# Mutating a nanobody against a bacterial PBS lyase

The target is a bacterial PBS lyase, possibly a single domain of it: MRNKKDTYISKEDFIKVIADFIEMGHIENIAAMFRQDKENYLLCGDLISDERYMVRIGMAVLFEELSRCNPHDLPLAIPSLRAKLRSETNYVRGDAATLLGIIGTDEAREPLKSLLNDPDRQVVEIVQDILSCP

The starting binder is a 116-residue nanobody: EVQLVESGGGLVQAGGSLRLFCAASGFISSAYIMAWLRQAPGKRREWVALIIGNGVIEYADSVKDRFTISRDNAKNTVSLQMNSLKPEDTAIYFCARLGVFGSQLWGQGTQVTVSS

A model of the two together, with the target as the first chain:
């Protein structure tokens, strides 16, 4: 048996492929992929960290579609998104908070409370808007 | 357990063409990204062509306009038409179903050798 690292595309390269398809606007195909293999939800923190604005916007579109079709699976993304609430990059914190808001469960909303004191005013406004809606 | 088997590799003169085939032993949902990758001696594996769904496709810059990926869902196959082959295309070509953790499937690879 060959070494697994020598025969596989890396996790990082796979994330890049997904992000490229999101940037191109192929959200429906990526949503279908998430429905087919739920372990893809574990990649959401890395995907929302992409420096490209269109990838981050596409992630929100993806989550809105998944919230309509597979709302019970969305919480699988919480651990990786929660980790990004501590990002040094303000737009990563804000966009991760937005995705947690789309998930909308108590588990997703609880970590957002710490961002009410975020140094970035736009992050605070995002979190205030999310938490003001039941 | 689904297996991927590549075929169509061989020795070809520069400027020539080859068609690679990837047959799956069982159903593979079109929701997966299927890929051709290649690995040249002493180099890292690189993706060559990607396809998801009904013809959403991306090519690596080095093969764009020379290679064509296609998918036949009825035959459960993916193929790679390679035209205008160059010596730098020499590699082992792998068919893969991309994914995380245990979701990845790989073929054993087929050798393509392009002689000048």
């Amino acid at each position: 048996m060959r070494n697994k690292k020598d025969t596989y595309i890396s996790k990082e390269d796979f994330i890049k492929v997904i992000a490229d398809f999101i940037e191109m606007g192929h959200i429906e195909n990526i949503a279908a992929m998430f429905r087919q293999d739920k372990e893809n939800y574990l990649l959401c923190g890395d995907l929302i960290s992409d420096e490209r604005y269109m990838v981050r916007i596409g992630m929100a579109v993806l989550f809105e579609e998944l919230s309509r079709c597979n709302p019970h699976d969305l919480p699988l993304a919480i651990p990786s998104l929660r980790a990004k609430l501590r990002s040094e990059t303000n737009y990563v914190r804000g966009d991760a908070a937005t995705l947690l808001g789309i998930i909308g469960t108590d588990e997703a909303r609880e970590p957002l409370k710490s961002l009410l004191n975020d140094p970035d005013r736009q992050v605070v406004e995002i979190v205030q808007d999310i938490l003001s809606c039941p | 357990e689904v297996q991927l088997v590549e075929s169509g590799g061989g020795l070809v003169q520069a400027g020539g063409s080859l068609r690679l085939f990837c047959a799956a032993s069982g159903f593979i949902s079109s929701a997966y990204i299927m890929a051709w990758l290649r690995q040249a001696p002493g180099k890292r594996r690189e993706w060559v062509a990607l396809i998801i769904g009904n013809g959403v496709i991306e090519y690596a810059d080095s093969v764009k306009d020379r290679f064509t990926i296609s998918r036949d869902n009825a035959k459960n196959t993916v193929s790679l038409q390679m035209n205008s082959l160059k010596p730098e295309d020499t590699a082992i070509y792998f068919c893969a179903r991309l994914g995380v953790f245990g979701s990845q499937l790989w073929g054993q690879g087929t050798q393509v050798t392009v002689s000048s």

The site is largely helical, with an adjoining loop. The target offers hydrophobic side chains, including Ile9, Phe14, Val17, Phe21 and Met33, alongside polar ones such as Gln36 and Asp37. All three of the binder's CDR loops make contact, as does its framework. Residues are numbered sequentially along each chain, not by an antibody scheme.

Every structure and change in binding here is computed, not measured.

## 1. Ser30→Glu

Binder Ser30, in CDR1, has no lasting contact with the target. The binder bearing Ser30→Glu is predicted to outperform the starting design, and becomes the incumbent, the design on which the next mutant is built.

Glu30 finds no steady partner either. Framework Trp47 now meets target Val17, but the contacts do not explain how the mutation helps.

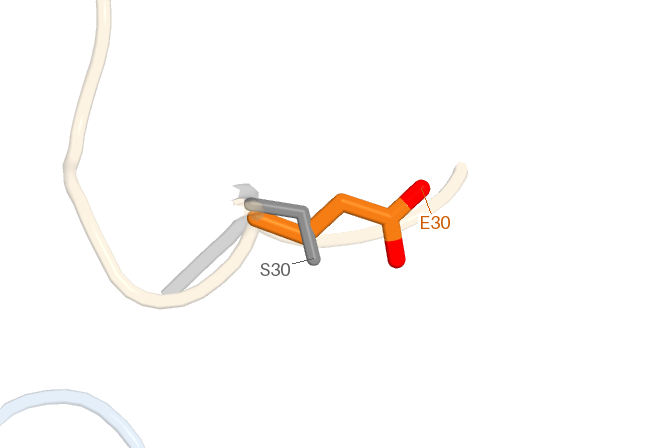
Ser30→Glu, with the old side chain gray and the new one orange; target residues, blue in these close-ups, are here too distant to draw. The close-ups each come from a single predicted structure, whose polar contacts are dashed; the text goes by what most predictions agree on, which may be fewer bonds.

## 2. Ala31→Lys/Gln104→Phe

In CDR1, Ala31 rests against target Ala32 and Gln36; in CDR3, Gln104 hydrogen-bonds to the backbone of target Ile9. Together, the mutations yield a far looser predicted binder, and are dropped.

The mutant cannot be placed reliably on the target. Lysine may crowd a small space, and phenylalanine's side chain cannot make glutamine's hydrogen bond, but either or both could be responsible.

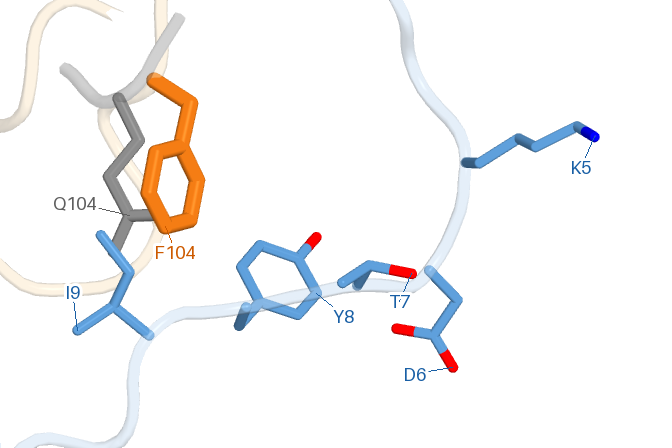
Gln104→Phe beside target residues Lys5 through Ile9.

## 3. Ser103→Asn

The change is at CDR3's Ser103, which hydrogen-bonds to target Asp37. The predicted hold on the target is neither tighter nor looser.

Asn103 makes the same bond, suggesting that either small polar donor serves. The incumbent keeps serine.

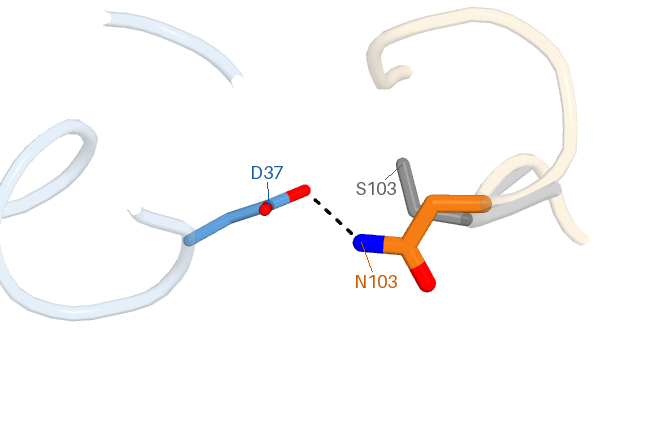
Ser103→Asn with target Asp37.

## 4. Glu58→Lys

Glu58, in CDR2, lies against target Asp20 and Phe21, bringing two negative charges close together. The Glu58→Lys variant is predicted to bind more strongly than the incumbent, and replaces it.

Lys58 keeps both neighbours and reaches target Met24. Relief of the repulsion with Asp20 probably explains the gain, which comes even though binder Arg44 loses a salt bridge to target Asp13.

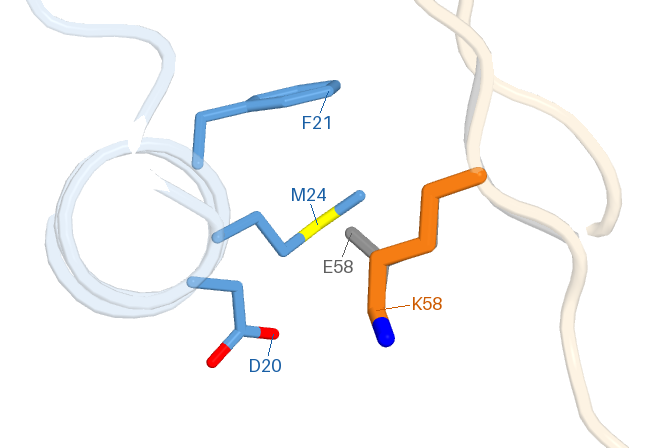
Glu58→Lys with target Asp20, Phe21 and Met24.

## 5. Ser103→Asn

With Lys58 now in the binder, Ser103 still hydrogen-bonds to target Asp37. Asparagine appears to have no real effect on computed binding.

The bond again survives the swap, which likely accounts for the tie. Serine stays.

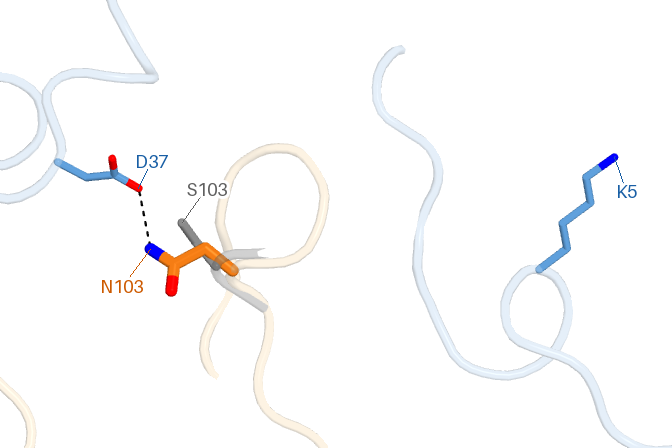
Ser103→Asn with target Lys5 and Asp37.

## 6. Phe101→Gly/Gly102→Glu

In CDR3, Phe101 only grazes target Glu39, and Gly102 has no steady partner. The binding prediction for the pair is a gain, and both mutations carry forward.

Gly101 makes no lasting contact, while Glu102 brushes target Arg2. In the framework, Leu37 meets target Ile9 and Arg44 regains its bridge to target Asp13. Charge attraction or a reshaped loop may help, but neither mutation can take the credit alone.

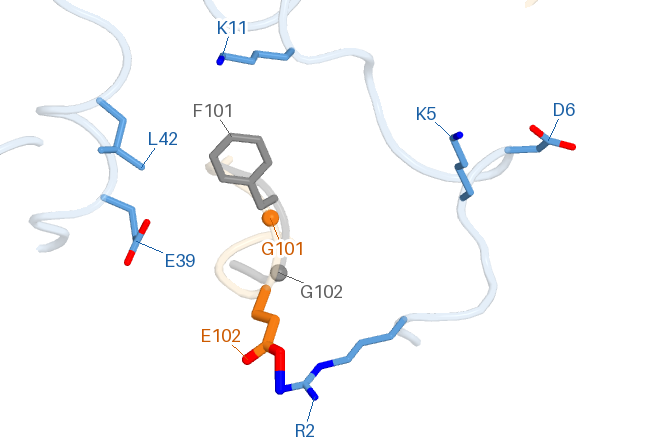
Phe101→Gly/Gly102→Glu among target residues including Arg2, Lys5 and Glu39.

## 7. Glu102→Trp/Gln104→Val

Binder Glu102 just reaches target Arg2, while Gln104 leans on target Tyr8 and bonds to the Ile9 backbone. The binder bearing both mutations is predicted to fall far short of the incumbent, which stays.

No trustworthy binding geometry emerges. As in mutant 2, Gln104 is replaced, making its lost hydrogen bond a suspect, though neither mutant isolates it.

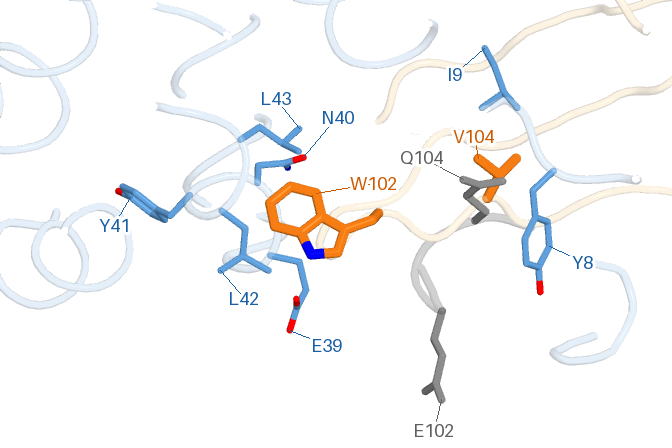
Glu102→Trp/Gln104→Val laid onto the earlier design's pose, near target residues including Tyr8, Ile9 and Glu39.

## 8. Ala31→Leu

The methyl group of binder Ala31 sits against target Ala32 and Gln36. Leucine here yields a looser binder in the model, so alanine stays.

Leu31 touches only Gln36, and binder Ser29 loses its hydrogen bond to that target residue. The extra bulk probably displaces CDR1, a cost not repaid by new contacts elsewhere with target Met33 and Val17.

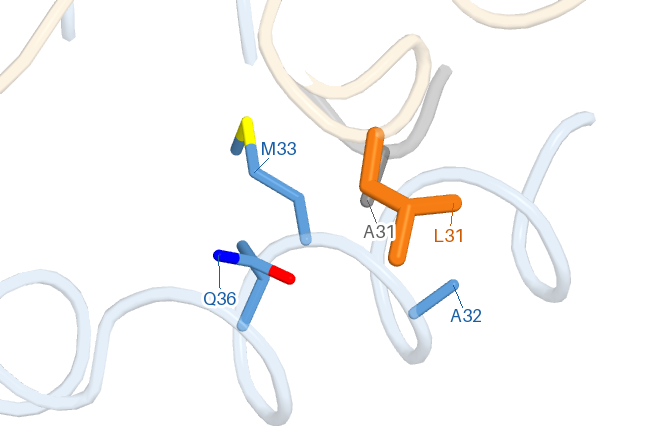
Ala31→Leu with target Ala32, Met33 and Gln36.

## 9. Lys58→Glu/Glu102→Gly

Two binder residues revert: Lys58, which contacts target Asp20 and Phe21, and Glu102, which skims target Arg2. The predicted effect is a looser hold, and neither reversion is kept.

Glu58 again puts negative charge beside target Asp20, and Gly102 gives up the Arg2 contact. This fits the repulsion inferred from mutant 4, although the two costs cannot be separated.

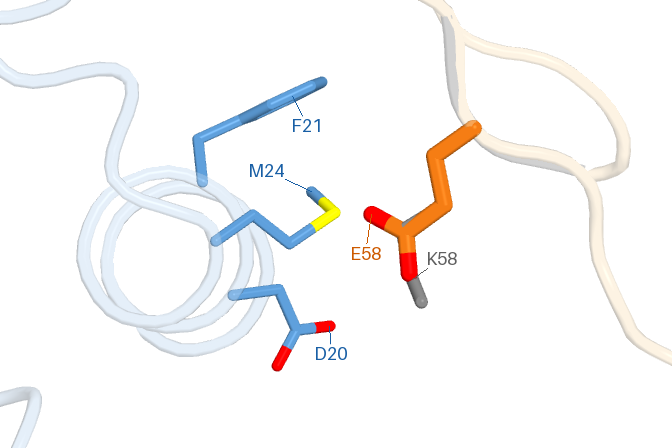
Lys58→Glu with target Asp20, Phe21 and Met24.

## 10. Ile33→Val/Val56→Leu

CDR1's Ile33 touches target Phe21 and Met33; CDR2's Val56 touches target Phe21 and His26. This variant is a far weaker predicted binder than the incumbent, and is set aside.

Both new residues add neighbours: Val33 reaches target Val17, and Leu56 reaches target Met24 and Asn29. Yet framework Arg44 and Trp47 part from target Asp13 and Val17, respectively. Resizing the side chains around Phe21 may shift the whole binder, so added local contacts need not mean a better fit.

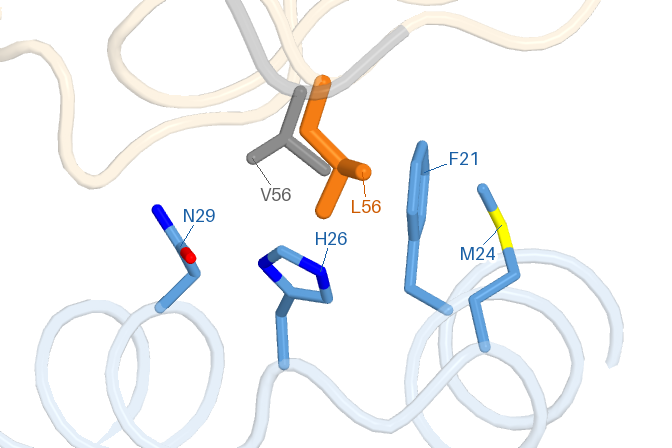
Val56→Leu with target Phe21, Met24, His26 and Asn29.

## 11. Ile52→Lys/Leu98→Thr

Ile52, in CDR2, lies against target Phe21 and Asn29, and Leu98, in CDR3, against target Ile9 and Phe14. The pair appears to impair modelled binding severely, and is discarded.

The mutant's placement is too uncertain to read contacts from. Putting charged or polar groups against hydrophobic surface is plausibly costly at either position.

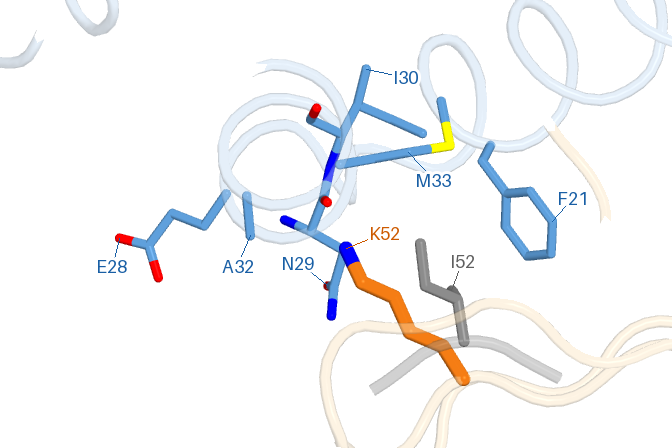
Ile52→Lys laid onto the earlier design's pose, near target residues including Phe21, Asn29 and Met33.

## 12. Ile52→Leu

Binder Ile52, beside target Phe21 and Asn29, is exchanged for its isomer. The computed call is a loss of binding, so isoleucine remains.

Leu52 keeps both partners, and binder Asn54 even adds a hydrogen bond to target Asn29. The contacts do not explain the loss; leucine's different branching may fit less snugly.

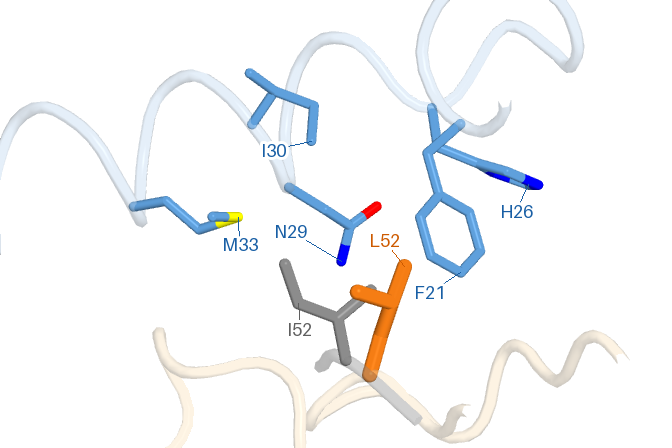
Ile52→Leu with target Phe21, His26, Asn29, Ile30 and Met33.

## 13. Glu102→Met

Binder Glu102 has only its glancing contact with target Arg2. The binder bearing methionine is predicted to underperform the incumbent, which stands.

Met102 finds no steady partner, and the bridge from binder Arg44 to target Asp13 disappears. Glutamate may contribute through electrostatic attraction, which does not require close packing.

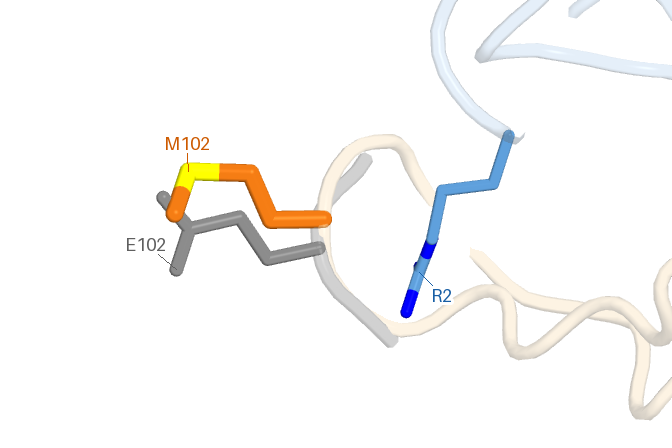
Glu102→Met with target Arg2.

## 14. Leu105→Ile

Leu105, in CDR3, makes no persistent contact with the target. Isoleucine yields a binder predicted to be about equivalent to the incumbent, and is not adopted.

Ile105 is just as uninvolved, probably explaining the tolerance. Neighbouring Trp106 gains a hydrogen bond to the backbone of target Thr7, without evident benefit.

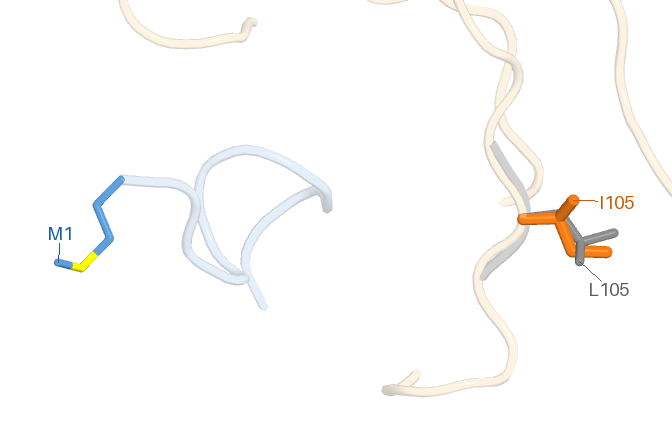
Leu105→Ile with target Met1.

## 15. Ile57→Val

This change shortens CDR2's Ile57, which lightly touches target Met24. The expected hold is neither tighter nor looser, and isoleucine stays.

Val57 grazes target Phe21 and Met24. The position seems too peripheral for one carbon to matter.

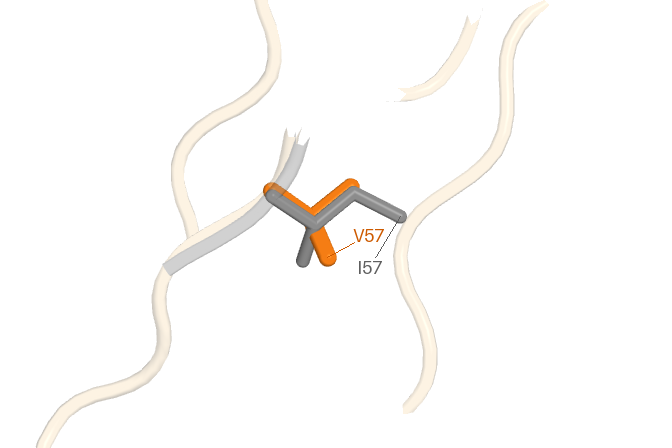
Ile57→Val, with no target residue near enough to draw.

## 16. Ile52→Val

Binder Ile52, against target Phe21 and Asn29, loses a carbon but keeps its β-branch. The valine variant is a weaker predicted binder than the incumbent, and is dropped.

Val52 retains both neighbours, so contacts alone offer no explanation. Taken with leucine, it suggests that both length and branching matter here.

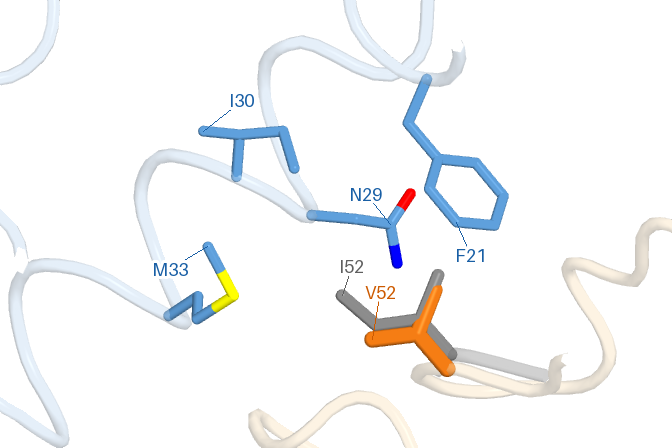
Ile52→Val with target Phe21, Asn29, Ile30 and Met33.

## The final design

The best design is mutant 6, carrying Ser30→Glu/Glu58→Lys/Phe101→Gly/Gly102→Glu. It is predicted to bind far better than the start, with a confidently modelled interface.

Its sequence is: EVQLVESGGGLVQAGGSLRLFCAASGFISEAYIMAWLRQAPGKRREWVALIIGNGVIKYADSVKDRFTISRDNAKNTVSLQMNSLKPEDTAIYFCARLGVGESQLWGQGTQVTVSS

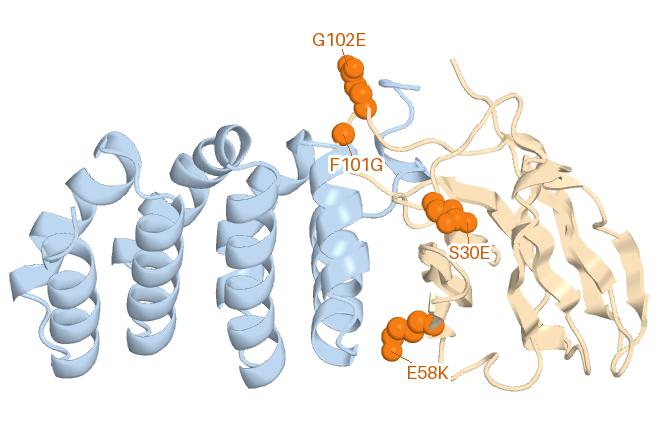
The final complex, with the target pale blue, the binder pale orange and the mutated side chains as orange spheres.

## What this target wants

The predictions favor closely fitted hydrophobic side chains: binder Ile33, Leu50, Ile52 and Val56 around target Phe21, and binder Leu98 and Val100 against target Phe14. Position 52 prefers isoleucine even to its closest relatives. Framework Leu37, Trp47 and Trp106 extend this surface.

Around it, they favor a small residue at binder position 31, lysine at 58 beside target Asp20, and glutamate at 102, paired with Gly101, near target Arg2. Binder Glu30 helps for unclear reasons. Position 103 accepts serine or asparagine as a donor to target Asp37, while 57 and 105 tolerate conservative swaps. Binder Gln104 looks worth keeping for its bond to the target backbone, though it is never mutated alone.

They argue against negative charge at 58, bulk at 31 and methionine at 102. With less certainty about the individual mutations, they also warn against resizing 33 and 56 together, or putting polar side chains into the hydrophobic centre.